# Shaping a helical minibinder against a GatB/YqeY domain

A tyrosine, the only aromatic residue in the site, sits on a helix of our target among leucines, an alanine and many charged side chains. The target is a GatB/YqeY domain-containing protein from the unclassified Parcubacteria group, and the sequence used may be one domain of it.

Target sequence: MSLKQKIQEDLNSALKARENLKRVVLSSLLSAIHNKEIEKRTIQKLQEAAELTDEEIIKVIQTEIKKRKQAIELYEKGNRPELAKKEKEEMDILLKYILI

The binder is a 63-residue miniprotein that meets the target with two helices.

Starting binder sequence: DEDKEEFKKEIIQDIVDTIDQIIFIYRLMKKNAKDEEKEKIYLEALDRLFDRLIVLINELKQV

Predicted starting complex, target first:
């Protein structure tokens, strides 16, 4: 239905299926979305929860992808390719929400 | 129960891995201390990792 609901349903499924990396990525994404909703409420001076639109959530996801791209470069230059690989896997999980 | 204990171990391992990443980025930041552009990138990476650590700790408390 909404993108936020889709992410929440996918987190619930990852919990049941014991998909650990997906759980961590999606729970962190929902935390980032929540932080942006709090910021939006404060900036717009709303007394109620200010849910993000799907378009705003896509922007959060794009920011999270950018952070992982930067981390990949740091880990590769620091000779930690195993950490860079983990960041690539996390980025791939996030990309599925903004492709197609 | 065994499922809960295994889940706790997974979360603890995620916490340990996150701390290892924090230490690595911190050491890179100290090694490159005079580069102001890289300093912003390092601080943003640390912010993300600390936020992840908070999420993981809260998950552990709920198990």
């Amino acid at each position: 239905m909404s993108l936020k609901q889709k992410i929440q349903e996918d987190l619930n499924s990852a919990l049941k299926a014991r998909e650990n990396l997906k759980r961590v990525v999606l729970s962190s994404l929902l935390s980032a979305i929540h932080n942006k909703e709090i910021e939006k409420r404060t900036i717009q001076k709303l007394q109620e929860a200010a849910e993000l639109t799907d378009e705003e959530i896509i922007k959060v996801i794009q920011t999270e992808i950018k952070k992982r791209k930067q981390a990949i470069e740091l880990y590769e230059k620091g000779n930690r390719p195993e950490l860079a690989k983990k960041e690539k896997e996390e980025m791939d999980i996030l990309l599925k929400y903004i492709l197609i | 129960d065994e499922d809960k204990e295994e889940f706790k171990k997974e979360i603890i391992q995620d916490i340990v891995d996150t701390i290892d990443q924090i230490i690595f980025i911190y050491r890179l930041m100290k090694k490159n201390a005079k580069d102001e552009e890289k300093e912003k990138i390092y601080l943003e990476a640390l912010d993300r990792l600390f936020d992840r650590l908070i999420v993981l700790i809260n998950e552990l408390k709920q198990v």

All structures and changes in binding described here are computer predictions, not measurements.

At the start, the binder's first helix runs from the target's L15 and R23 to the tyrosine, Y75, which binder residues Q21, F24 and I25 surround. The second helix leads back from the target's L74, past R68, E87 and E90, to S27. Each trial makes one or more substitutions in the running best.

## Trial 1: I41P

The binder's I41, early in the second helix, rests against the target's L74. Replacing it with proline is predicted to be helpful, and the variant becomes the running best.

P41 only grazes L74, but contacts appear nearby: binder L28 meets target G78, binder N32 lies against target K77, and binder Y42 hydrogen-bonds to K77. Proline is often tolerated near the start of a helix, and here it may let this end of the binder settle closer to the target.

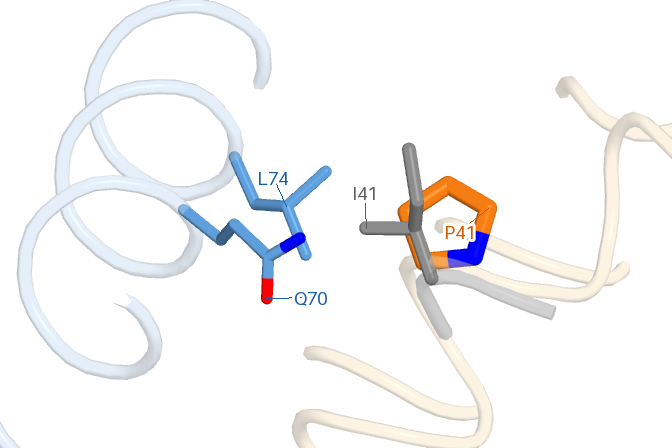
The I41P substitution beside target Q70 and L74, with the old side chain in gray, the new one in orange and the target's residues in blue. In every panel, a dashed line is a polar contact in that particular model; the text follows the consensus of the predictions, so the two can differ.

## Trial 2: Q21E, E44K and R48Y

In the binder's first helix, Q21 touches target L83. In the second, E44 hydrogen-bonds to target Q70, while R48 lies along K67 and R68 and forms salt bridges with E87 and E90. Together the substitutions are predicted to be helpful, and all three are carried forward.

Y48 lies against the target's K67, R68, A71 and E87 and hydrogen-bonds to R68, E87 and E90. Tyrosine thus keeps the acidic partners without placing a positive charge beside R68, a plausible source of the gain. E21 hydrogen-bonds to Y75 and pairs with K86, although it also approaches the like-charged E87. K44 hardly reaches Q70. This trial alone cannot divide the credit.

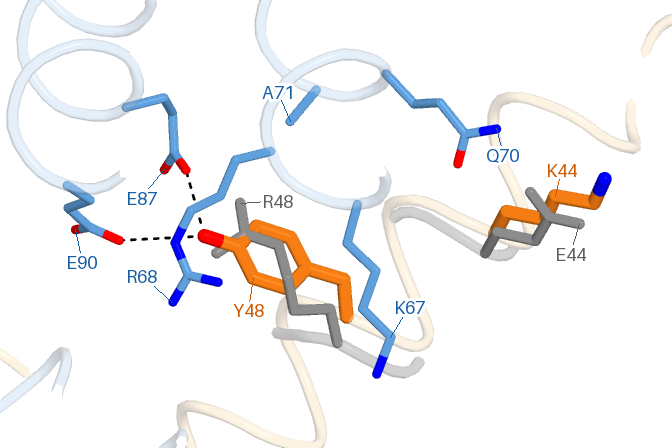
R48Y and E44K with target residues K67, R68, Q70, A71, E87 and E90.

## Trial 3: D1S, N32G and L46I

Neither D1, at the binder's tip, nor L46, in its second helix, has a lasting contact with the target. N32, at the end of the first helix, now only brushes target K77. The set is predicted to be harmless but brings no gain, so the running best stands.

None of the new residues engages the target, and binder F7 slips off target L15. These positions probably contribute too little to the interface for the changes to matter.

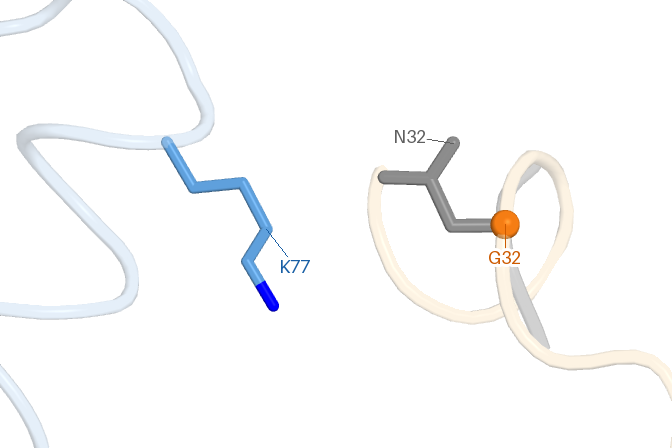
The binder's N32G substitution near target K77.

## Trial 4: Y48I

Binder Y48 fits among the target's K67, R68, A71, E87 and E90, combining close packing with hydrogen bonds. Isoleucine in its place is predicted to be very harmful and is not kept.

The variant has no reliable modelled placement on the target, so new contacts cannot be described. Isoleucine is short, branched and unable to hydrogen-bond through its side chain, so it presumably can neither fill the space nor satisfy the charged groups around it.

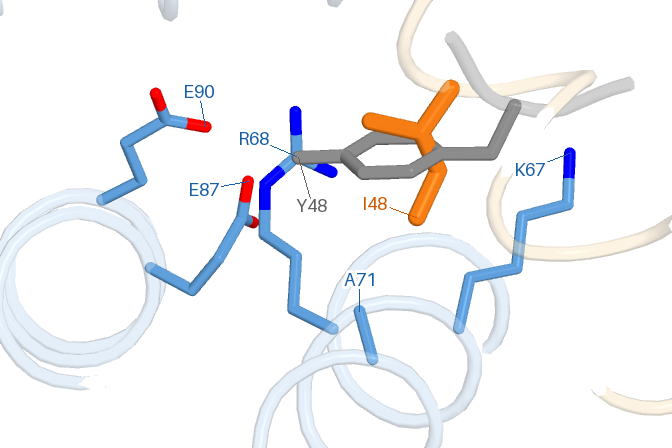
Y48I shown with target K67, R68, A71, E87 and E90.

## Trial 5: E36G, A45V and R52K

E36 lies in the binder's loop, clear of the target. In the second helix, A45 just reaches target L74, and R52 touches V24 and pairs with E87 and E90, close to the positive R68 and K86. This combination is predicted to be helpful and becomes the running best.

V45 sits against the target's Q70, A71 and L74, suggesting that valine fills space that alanine leaves empty. K52 keeps the salt bridges and is no longer close to K86. G36 makes no contact, but its neighbor E37 gains a salt bridge to target K77, perhaps because the loop is more flexible. Any of these could contribute.

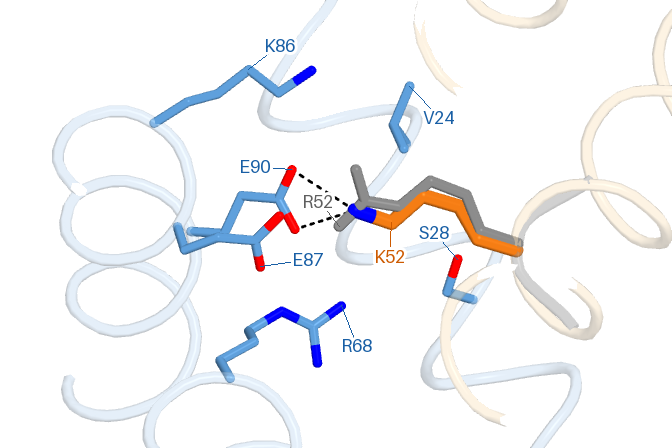
R52K among target residues V24, S28, R68, K86, E87 and E90.

## Trial 6: E6R, F7L and E10S

Early in the binder's first helix, E6 skims target R18, F7 leans on L15 and R23, and E10 lightly touches R18 and N20. The predicted effect of changing all three is neutral, and the running best is unchanged.

L7 keeps the partners of the phenylalanine, and S10 hydrogen-bonds to N20 and R23. R6 lies against R18, bringing positive charges together. Small gains and losses may cancel, or this edge of the interface may simply be tolerant.

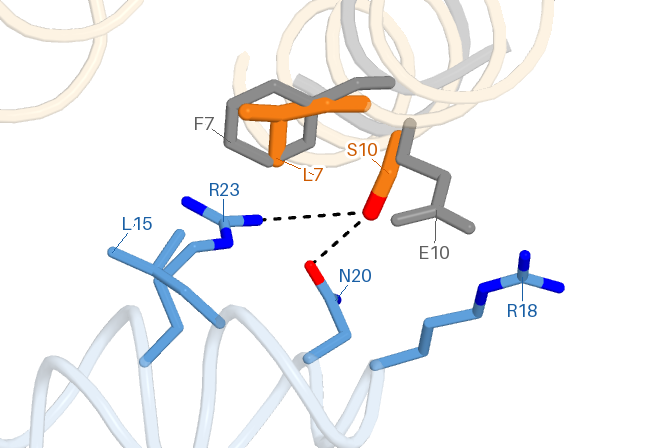
F7L and E10S opposite target L15, R18, N20 and R23.

## Trial 7: Y48W

The binder's Y48 lies against target K67, R68, A71 and E87 and hydrogen-bonds to R68, E87 and E90. Exchanging it for tryptophan, a larger aromatic residue, is predicted to be harmful, and tyrosine stays.

W48 touches the same surface but makes none of those hydrogen bonds. Nearby, binder K52 loses its contact with V24 and its salt bridge to E87. A ring appears to supply only part of what this position needs, with tyrosine's polar contacts likely supplying the rest.

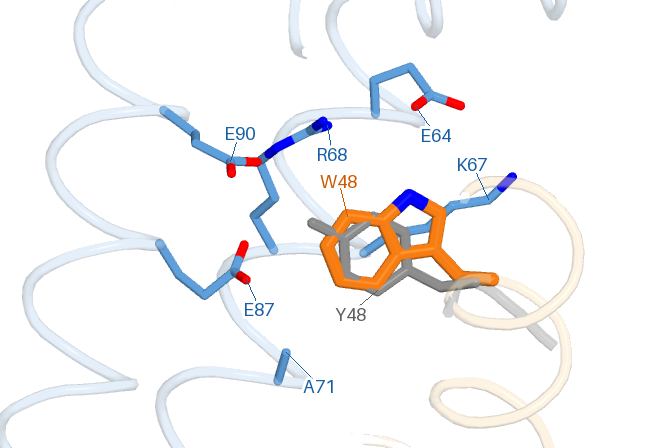
Y48W with target E64, K67, R68, A71, E87 and E90.

## Trial 8: D3G, F24S and E59K

Binder D3 is in marginal contact with target R18, and F24 covers Y75, G78 and R80. Late in the second helix, E59 forms a salt bridge with target R23 and a hydrogen bond with S27. The three substitutions are predicted to be strongly harmful as a group and are dropped.

S24 hydrogen-bonds to R80 but gives up the ring's broad packing. K59 keeps the bond to S27 while facing R23 with a like charge, and G3 touches nothing. Binder D14, K52 and V55 also lose contacts. Lost packing and reversed charge are both likely causes, and the trial does not separate them.

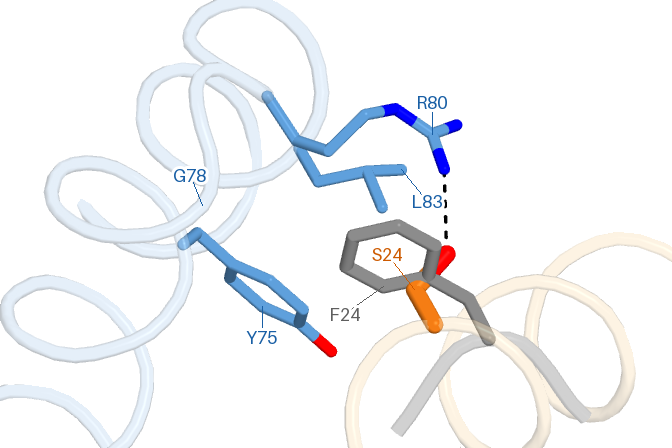
F24S beside target Y75, G78, R80 and L83.

## Trial 9: E21W

Binder E21 lies against the target's Y75 and L83, hydrogen-bonds to Y75 and pairs with K86. Tryptophan here is predicted to be very harmful, so the running best keeps glutamate.

W21 contacts Y75, L83 and K86, but both the hydrogen bond and the salt bridge disappear. Despite its aromatic and aliphatic neighbors, the position seems to need a polar group, or to have too little room for so large a ring.

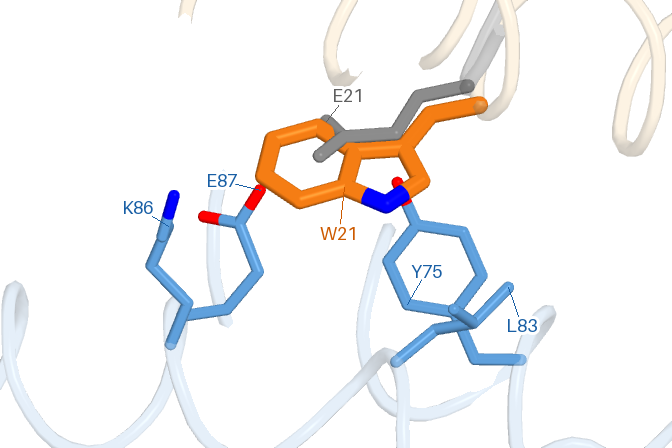
E21W among target Y75, L83, K86 and E87.

## Trial 10: E21Q

Besides bonding to target Y75 and K86, binder E21 sits near the negative E87. Restoring the original glutamine is predicted to be harmless, with no advantage that would displace the running best.

Q21 keeps the hydrogen bond to Y75 and the contacts with Y75 and L83, while shedding both the attraction to K86 and the repulsion from E87. Read with trial 9, this suggests that size and hydrogen bonding matter more here than charge. It also hints that the gain in trial 2 came mostly from the other substitutions.

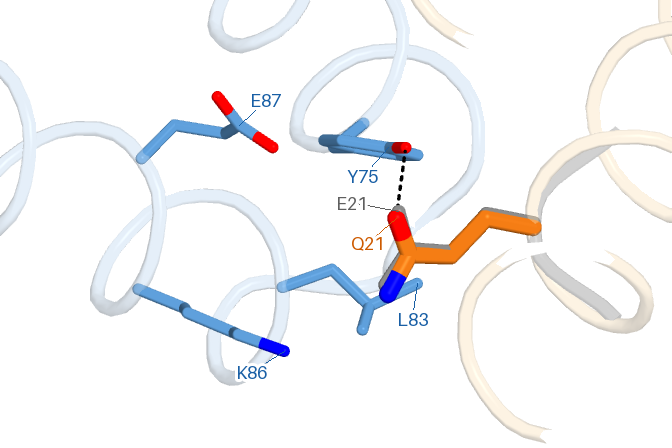
E21Q among target Y75, L83, K86 and E87.

## Trial 11: L28M, N32R and Y42L

These positions flank the binder's loop. L28 rests on target G78, N32 grazes K77, and Y42 lies against L74. The prediction for this set is severely harmful, and it is not carried forward.

M28 leaves G78 and only brushes L74, R32 finds no stable partner, and L42 still touches L74. The salt bridge from binder E37 to target K77 is lost. The fit around the end of this target helix may be disturbed, though these modest contact changes do not fully explain so large a loss.

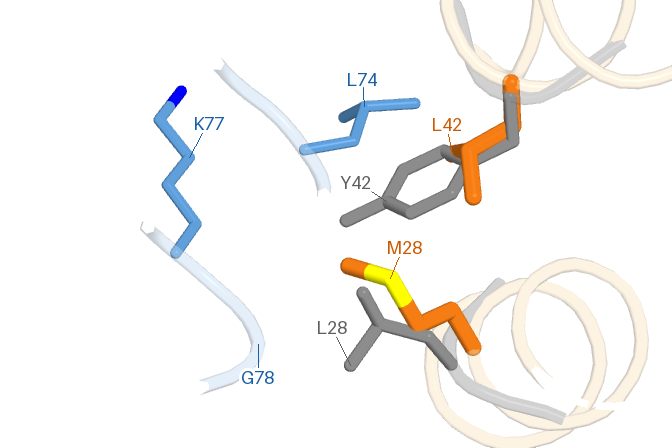
L28M and Y42L near target L74, K77 and G78.

## Trial 12: I11V, L49F and E59I

Binder I11 and L49 make only glancing contact with target R23 and Y75, respectively, while E59 bonds to R23 and S27. Changing them together is predicted to be very harmful, leaving the running best in place.

F49 reaches A71 and Y75, I59 lies against R23 and V24, and V11 is out of contact. Target R23 loses its salt bridges to both E59 and binder D14, and binder E21 comes away from L83. The added nonpolar contact apparently fails to compensate, or the larger F49 may shift the helices. As in trial 8, removing E59 accompanies a large predicted loss without being isolated as its cause.

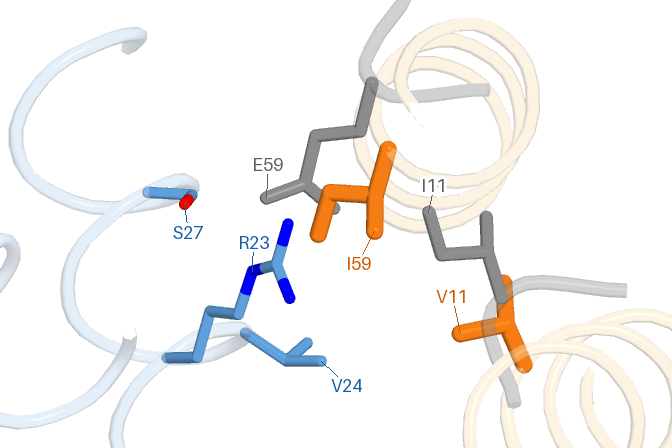
E59I and I11V with target R23, V24 and S27.

## Trial 13: F7L, K44R and K52R

Binder F7 touches target L15 and R23, K44 skims Q70, and K52 contacts V24 and pairs with E87 and E90. These conservative substitutions are predicted to be harmless, though no better, and are not adopted.

L7 and R44 behave like the residues they replace. R52 keeps both salt bridges, but leaves V24 and comes close to K86. Either positive residue seems to serve at 52, which points, without proof, to A45V or E36G as the source of the gain in trial 5.

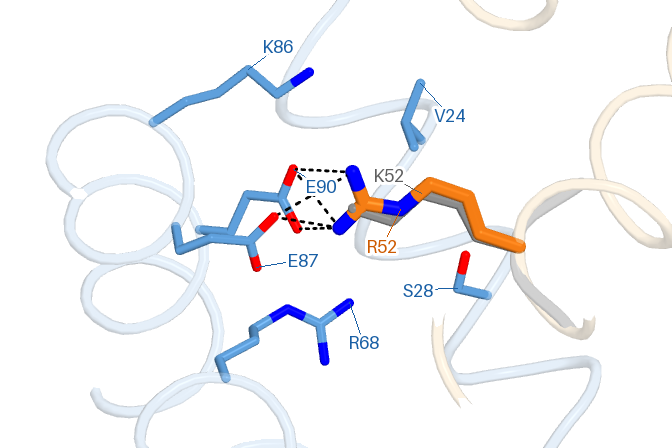
K52R among target V24, S28, R68, K86, E87 and E90.

## Trial 14: D14N

D14, in the binder's first helix, hydrogen-bonds to target N20 and forms a salt bridge with R23. Asparagine is predicted to be neutral, and the running best retains aspartate.

N14 hydrogen-bonds to R23 in place of the earlier interactions. The charge at 14 appears dispensable, perhaps because binder E59 is still available to pair with R23.

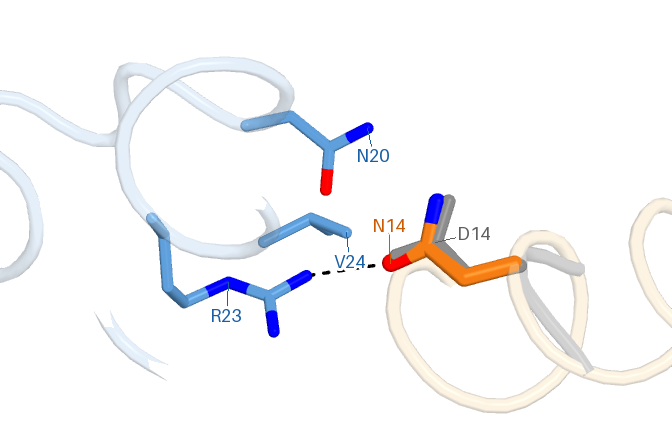
D14N facing target N20, R23 and V24.

## Trial 15: D3W, F7Q and D14S

Along the binder's first helix, D3 brushes target R18, F7 rests on L15 and R23, and D14 bonds to N20 and R23. The combination is predicted to be harmless without being helpful, so nothing is carried forward.

W3 and Q7 make only faint contacts around L15, and S14 keeps the hydrogen bond to N20. Binder L56 gains a contact with target V24. Giving up both the ring at 7 and the charge at 14 at no evident cost suggests that this stretch contributes little.

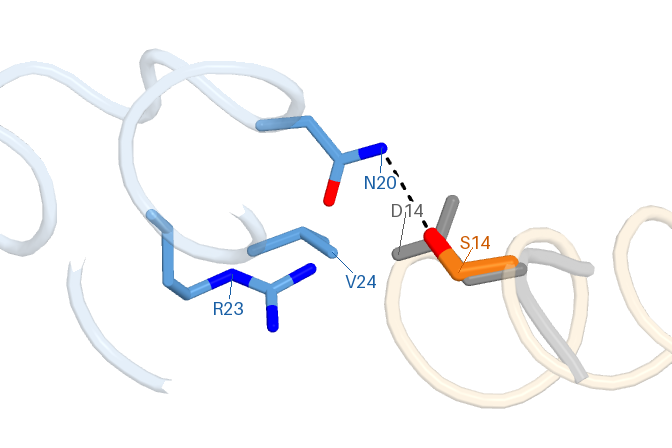
D14S facing target N20, R23 and V24.

## Trial 16: Y48K

Binder Y48 reaches target A71, lies along K67 and R68, and hydrogen-bonds to R68 and the acidic E87 and E90. Substituting lysine is predicted to be harmful, and the running best keeps tyrosine.

K48 forms salt bridges with E87 and E90, but loses the contact with A71 and puts a positive charge beside R68, much as the original arginine does. Binder K52 loses its own bridge to E87, perhaps through competition, and binder E37 parts from target K77. A neutral ring that can hydrogen-bond seems to suit this mixture of charges better.

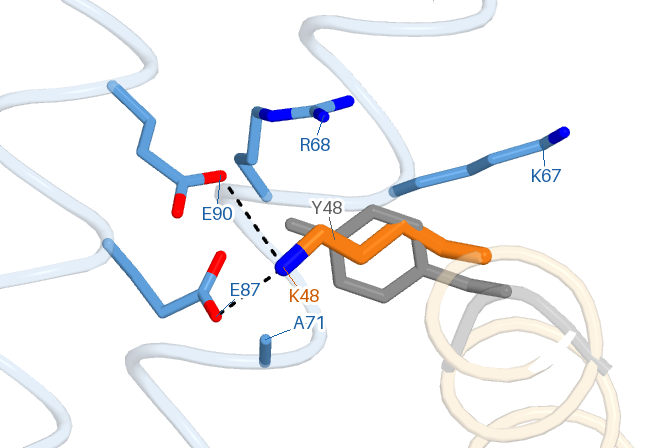
Y48K with target K67, R68, A71, E87 and E90.

## The resulting design

The best design overall comes from trial 5 and carries Q21E, E36G, I41P, E44K, A45V, R48Y and R52K. It is predicted to bind far better than the starting design, and its interface is modelled with confidence.

Final binder sequence: DEDKEEFKKEIIQDIVDTIDEIIFIYRLMKKNAKDGEKEKPYLKVLDYLFDKLIVLINELKQV

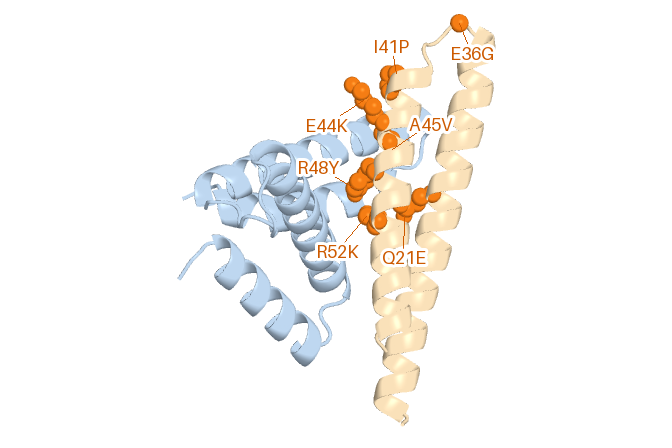
The whole final complex, with the target in pale blue, the binder in pale orange and the side chains that differ from the start as orange spheres.

## What the predictions favor

The clearest preferences are at binder positions 48 and 21. At 48, the predictions favor tyrosine, which packs against the target's K67, R68 and A71 while hydrogen-bonding to R68, E87 and E90. Tryptophan and lysine do worse, and isoleucine far worse. At 21, they favor a medium-sized polar residue, glutamate or glutamine, that can hydrogen-bond to target Y75.

Proline at 41 improves on isoleucine. Evidence from combined substitutions also supports valine at 45 against target A71 and L74, a positive residue at 52 for E87 and E90, a ring at 24 over Y75, G78 and R80, and glutamate at 59 for R23 and S27. L28 and Y42 are best left in place, while positions 3, 6, 7, 10 and 14 appear tolerant.

The changes to avoid are those that trade the polar contacts at 21 or 48 for bulk and, less certainly, those that shrink F24 or put a positive charge beside the target's R68 at 48 or its R23 at 59.